The target is a type II toxin-antitoxin system HicB family antitoxin from Hyphomicrobiales.

Target sequence: MDYPIVIAPLSEDDGGGYVALAPDLLGCMSDGETPGEAAVAIQRAIEEWIDLAKRRGMDVPAPGSASKRQAAEKATLLKELRAVATSIDAVEARVDAVERMVREIEEKIEHVGAWERFAVLAGVPAARETVRDKHPS

Starting nanobody, numbered sequentially along the chain: QVQLQESGGGLVQPGGSLRLSCAASGFFFQFAFFRWYRQAPGEEREFVAFIRGSRDKTNYADSVKGRFTISRDNGKNTLYLQMNSLKPEDTAVYFCVAPLPLLPPSWGQGTQVTVSS

Co-folded model of the target and the binder:
Amino acid sequence: MDYPIVIAPLSEDDGGGYVALAPDLLGCMSDGETPGEAAVAIQRAIEEWIDLAKRRGMDVPAPGSASKRQAAEKATLLKELRAVATSIDAVEARVDAVERMVREIEEKIEHVGAWERFAVLAGVPAARETVRDKHPS
Amino acid sequence: QVQLQESGGGLVQPGGSLRLSCAASGFFFQFAFFRWYRQAPGEEREFVAFIRGSRDKTNYADSVKGRFTISRDNGKNTLYLQMNSLKPEDTAVYFCVAPLPLLPPSWGQGTQVTVSS
């Protein structure tokens, strides 16, 4: 059964030429100066990778298994992101409630200050120092 | 799980030498490609060297050619960077990375190299 391969050019920083890799076999990579050379090199690397895995008693991934694994990992990540988003929504609701309470307290403080200024100007005894007036809305 | 861990950094005088190590696990080391990068404070990560293929094909940034040597020991699953004739300009955090297909690149945490009098 043939393993799918990917061949791509390498940048000048990577020394040029071409990389070949077998996505189903973790870390199974090879290279060549041309795409054809890279294609030949990766077939040998696949054989060596599988032989080493068998000698170490490791399972050999089936052809096509990387795409299935990647899809499963993406699904798991999406599930985890949804859980985080739900938690964030709950925190945001609590923050909104706190912000509303703070605004209510601030309005009460402003209103009390206006009454204290009114009482001084109207000649009612006040226990407070003179404050610049701002009328509450 | 793919893991990379750098070590061997330190303080050294200009003209001195250091050897950095990068221990790798979670994949078959001998088939993978490896790179060293470095990052000075306030700068982007800069390519230093790579090693690839069964014949250990290497390449280096112009700034380090002739002074740095990348190598690996497949028996120890360890990548090395031998740094000779160090200059103050080589001061940076050095990272090893193994770009694995269909996975995000695996980076180590880095090791600090400081070259000063």

All structures and binding effects described here are computational predictions, not experimental measurements.

The first design combines D56G in the binder's CDR2 with P101A in CDR3, and it comes out ahead in the prediction. Position 56 makes no lasting contact either way. Pro101 rests against the target's Leu21, whereas alanine only grazes Leu21 and Pro23. These contacts do not explain the gain, and neither substitution can be credited alone. This design becomes the parent.

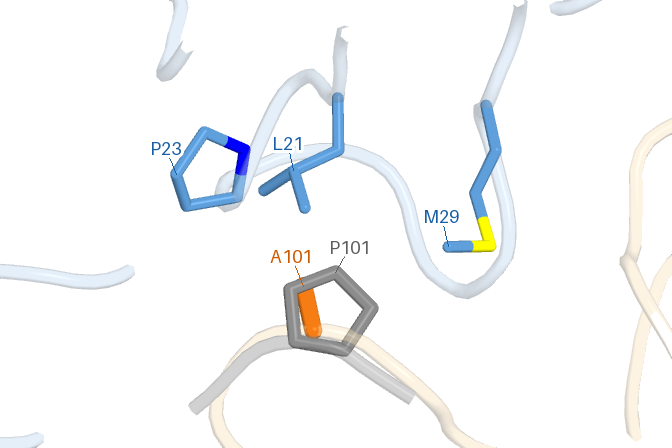
P101A near the target's Leu21, Pro23 and Met29, with the old side chain gray, the new one orange and target residues blue. Throughout, dashed lines are the polar contacts of just the one model drawn; the text follows the consensus of the predictions, so the two can differ.

With A101Y, predicted affinity rises. Where alanine hardly reaches the target, tyrosine lies against its Leu10, Val19, Leu21 and Met29. The large ring probably covers a hydrophobic patch that a methyl group leaves exposed. Tyr101 is carried forward.

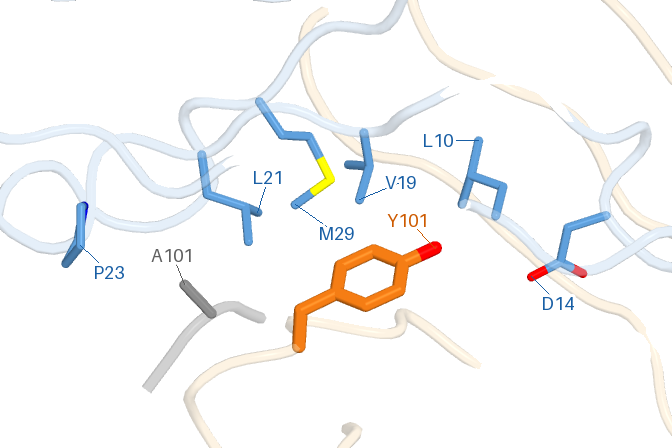
A101Y among the target's Leu10, Val19, Leu21 and Met29.

F33W, in CDR1, gives a predicted loss. Phe33 sits against the target's Val19 and the strand from Met29 to Asp31. Tryptophan trades Ser30 for Leu10, while the binder's Arg52 loses both its contact with Leu10 and its salt bridge to the target's Glu33. The bulkier ring may disturb its neighbors in this setting.

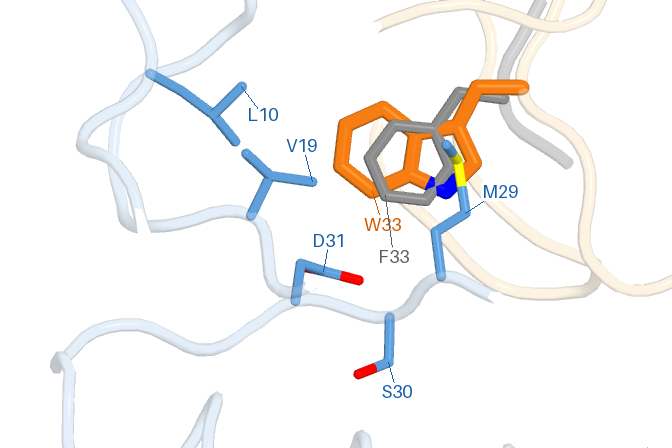
F33W beside the target's Leu10, Val19 and Met29 to Asp31.

R55G, in CDR2, leaves predicted affinity about the same. Neither arginine nor glycine engages the target consistently, so the side chain seems dispensable in this parent, which stays as it is.

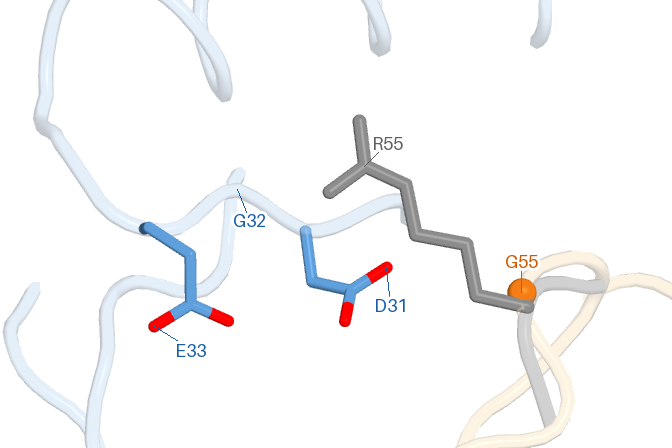
R55G near the target's Asp31, Gly32 and Glu33.

Pairing F33W with P99N in CDR3 produces no clear predicted change. Trp33 now meets the target's Leu10, Asp14 and Met29, giving up phenylalanine's contacts with Val19, Ser30 and Asp31. Asn99, like proline, only brushes Met29. Since F33W alone falls behind, P99N may offset its cost, perhaps by letting the loop adjust. The pair is not kept.

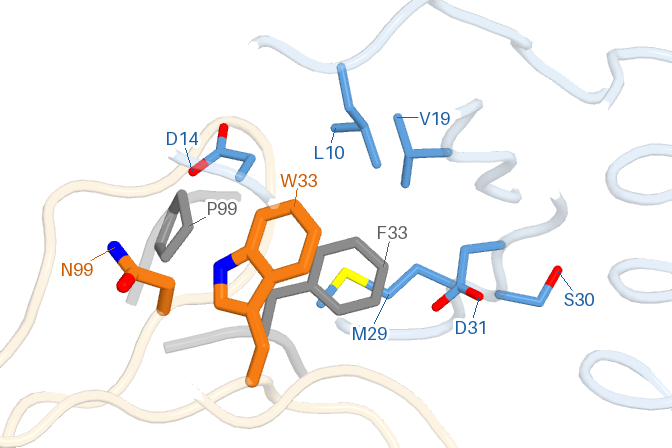
F33W and P99N, with target residues including Leu10, Asp14, Val19 and Met29.

L103G, in CDR3, comes out level in the prediction. Leucine has only a glancing contact with the target's Leu26, and its removal appears to cost little. The parent is unchanged.

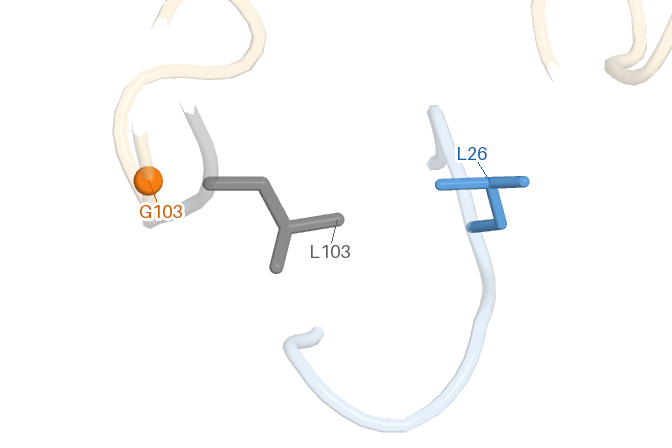
L103G near the target's Leu26.

Predicted affinity falls with F28N in CDR1 and L102Y in CDR3 together. Phe28 nestles among the target's Trp49, Leu52, Ala53, Arg56 and Met58, on and just beyond a helix. The smaller, polar asparagine keeps only Trp49 and Leu52. Tyr102 retains leucine's contacts with the target's Leu21 and Pro23 and adds a hydrogen bond to the Pro23 backbone. Lost hydrophobic burial at position 28 is a plausible cause, though the two effects cannot be separated.

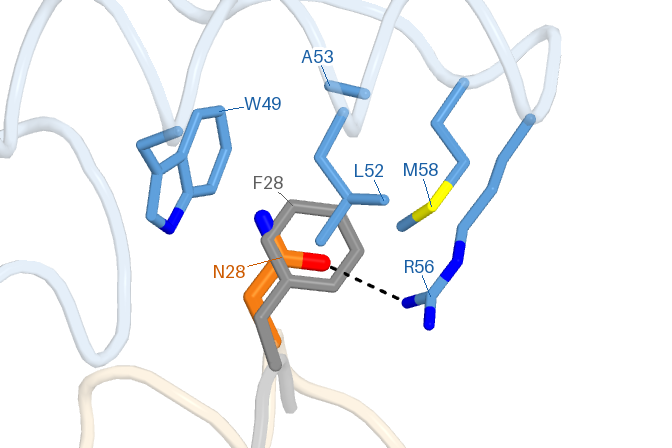
F28N against the target's Trp49, Leu52, Ala53, Arg56 and Met58.

A32P with R35F, both in CDR1, brings a large predicted loss. In the parent, Ala32 lightly touches the target's Gly27 and Met29, and Arg35 forms a salt bridge with its Asp14. The new design has no reliably modelled binding position, so its contacts cannot be read. Phenylalanine cannot form that salt bridge, and proline may distort the backbone; either or both could be responsible.

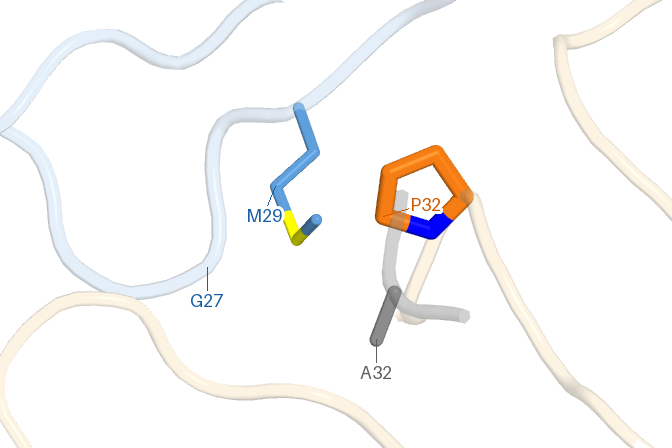
A32P near the target's Gly27 and Met29.

F31V, in CDR1, comes out behind in the prediction. Phe31 lies along the target's helix at Ala45, Glu48 and Trp49. Valine no longer reaches Trp49, and a new hydrogen bond between its backbone and that of the target's Met29 apparently does not compensate.

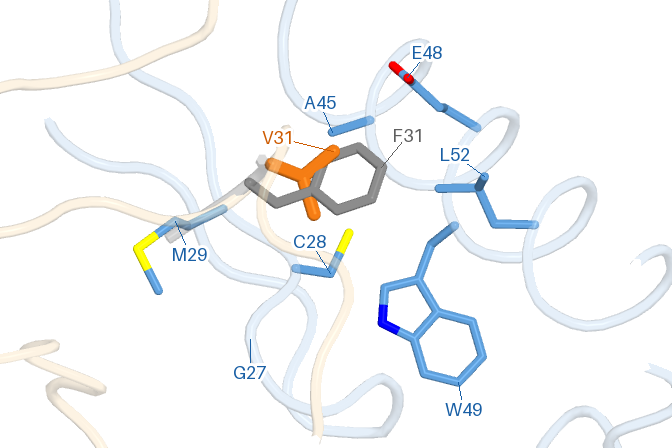
F31V with the target's Met29, Ala45, Glu48 and Trp49.

For F50Y, in CDR2, the result is a predicted loss. Phe50 leans against the target's Asp14. Tyrosine also touches Gly15 and hydrogen-bonds to the backbone of both residues, but the binder's Asn59 loses its bond to the backbone of the target's Glu12. Burying a hydroxyl means stripping away its water, so the new bonds may not repay that cost and the disruption nearby.

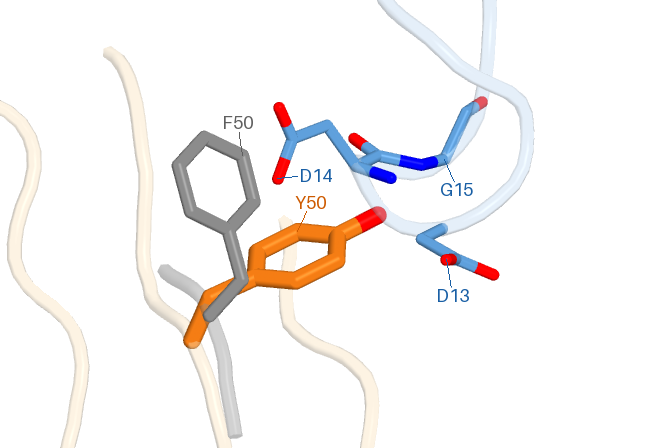
F50Y beside the target's Asp13, Asp14 and Gly15.

P105D, in CDR3, yields a predicted gain. Neither residue holds a contact with the target, so the effect is probably indirect. Elsewhere, the binder's Leu102 reaches the target's Val6 and Arg55 forms a salt bridge with Asp31, while Arg52 lets go of Leu10 and Glu33. Removing proline may allow CDR3 to settle differently. This design is the new parent.

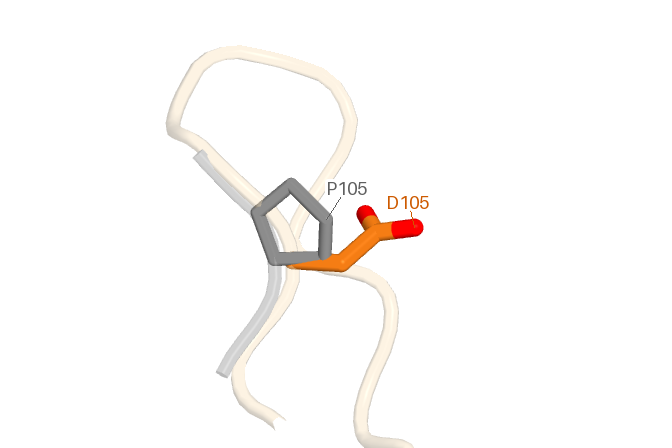
P105D, with no target residue close enough to be drawn.

Predicted affinity rises when F27L in CDR1 is combined with R52S in CDR2. Phe27 only skims the target's Leu26, and leucine makes no persistent contact. Arg52 has a salt bridge to the target's Asp31 and hydrogen bonds to the backbone from Asp14 to Gly16, whereas serine simply hydrogen-bonds to Asp31. The binder's Lys57 gains contact with Gly15 and a bond to the Gly16 backbone, perhaps using space that arginine vacates. Both substitutions are carried forward, their separate contributions unknown.

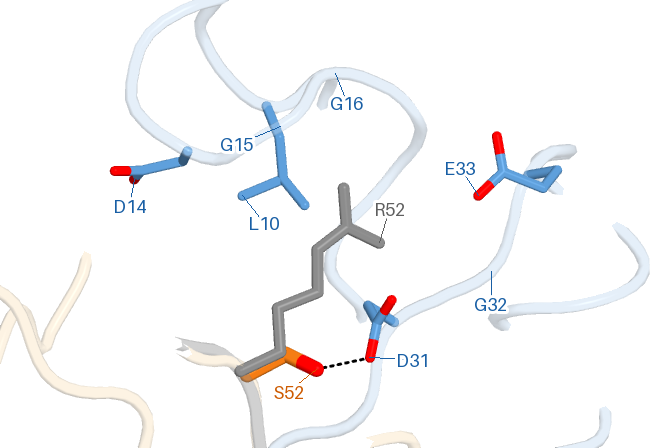
R52S with the target's Asp31 and the loop from Asp14 to Gly16.

F31Y falls behind the parent in the prediction. Tyrosine keeps phenylalanine's contacts with the target's Ala45 and Glu48 and adds a hydrogen bond to Glu48, but it loses Trp49. Valine loses that same contact, which suggests that reaching Trp49 matters more than an extra polar bond.

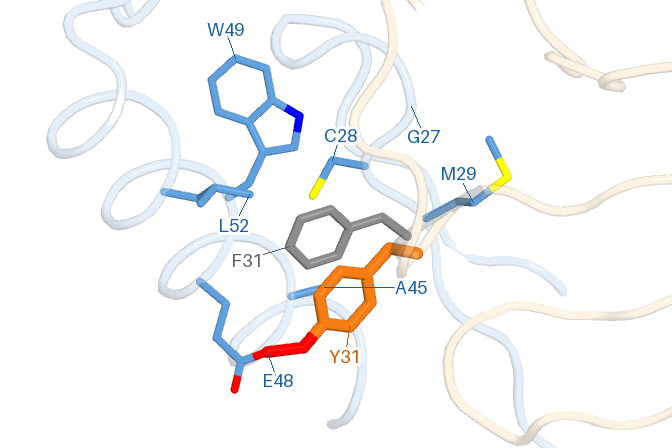
F31Y beside the target's Ala45, Glu48 and Trp49.

L27F with Y101P restores two starting residues and gives a predicted loss. Phe27 picks up the target's Leu26, which leucine does not hold. Pro101, however, meets only Leu21, giving up tyrosine's contacts with the target's Leu10, Val19 and Met29 and its hydrogen bond to Asp14. Uncovering that patch would fit the earlier result for A101Y, although L27F could also contribute.

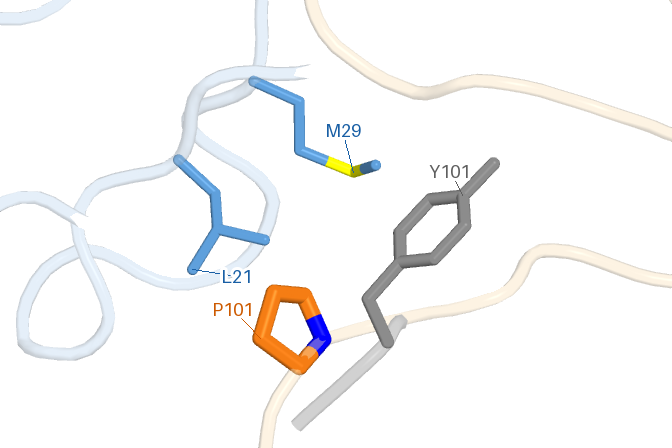
Y101P near the target's Leu21 and Met29, with the old binder laid onto the new pose.

With F31W, predicted affinity holds roughly steady. Tryptophan preserves the contacts with the target's Ala45, Glu48 and Trp49 and extends to Leu52. This fits the idea that contact with Trp49 is what counts here, with little return from extra bulk. The parent keeps Phe31.

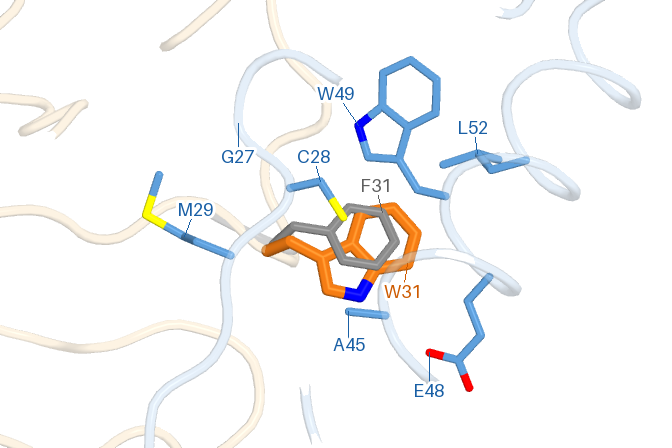
F31W against the target's Ala45, Glu48, Trp49 and Leu52.

The best design overall carries F27L, R52S, D56G, P101Y and P105D. It comes out far ahead of the start in the prediction, with a confidently modelled interface.

Final sequence: QVQLQESGGGLVQPGGSLRLSCAASGLFFQFAFFRWYRQAPGEEREFVAFISGSRGKTNYADSVKGRFTISRDNGKNTLYLQMNSLKPEDTAVYFCVAPLYLLPDSWGQGTQVTVSS

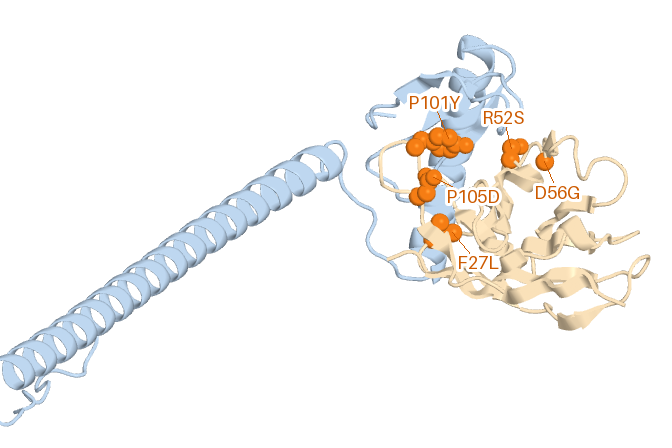
The whole final complex, with the target pale blue, the binder pale orange and side chains that differ from the start as orange spheres.

The predictions favor a binder that covers two hydrophobic areas of this target. On the strands, that means a large ring such as Tyr101 over Leu10, Val19, Leu21 and Met29, flanked by the binder's Phe33 and Leu102. On the helix, it means phenylalanine or tryptophan at binder position 31, reaching Trp49, and probably a large nonpolar residue such as Phe28 beside it.

The target's acidic residues and nearby backbone take polar partners in the final model. The binder's Arg35 pairs with Asp14, Ser52 and Arg55 meet Asp31, and Lys57 pairs with Glu33, while Lys57 and Asn59 also bond to the loop from Glu12 to Gly16. Not all of these are shown to be necessary. Aspartate is preferred to proline at binder position 105, despite making no direct contact.

The predictions argue against shrinking the binder's ring at 101, using valine at 31, enlarging Phe33 on its own, or combining Pro32 with the removal of Arg35. They also disfavor tyrosine at 31 or 50, where a new hydrogen bond comes with the loss of an existing contact.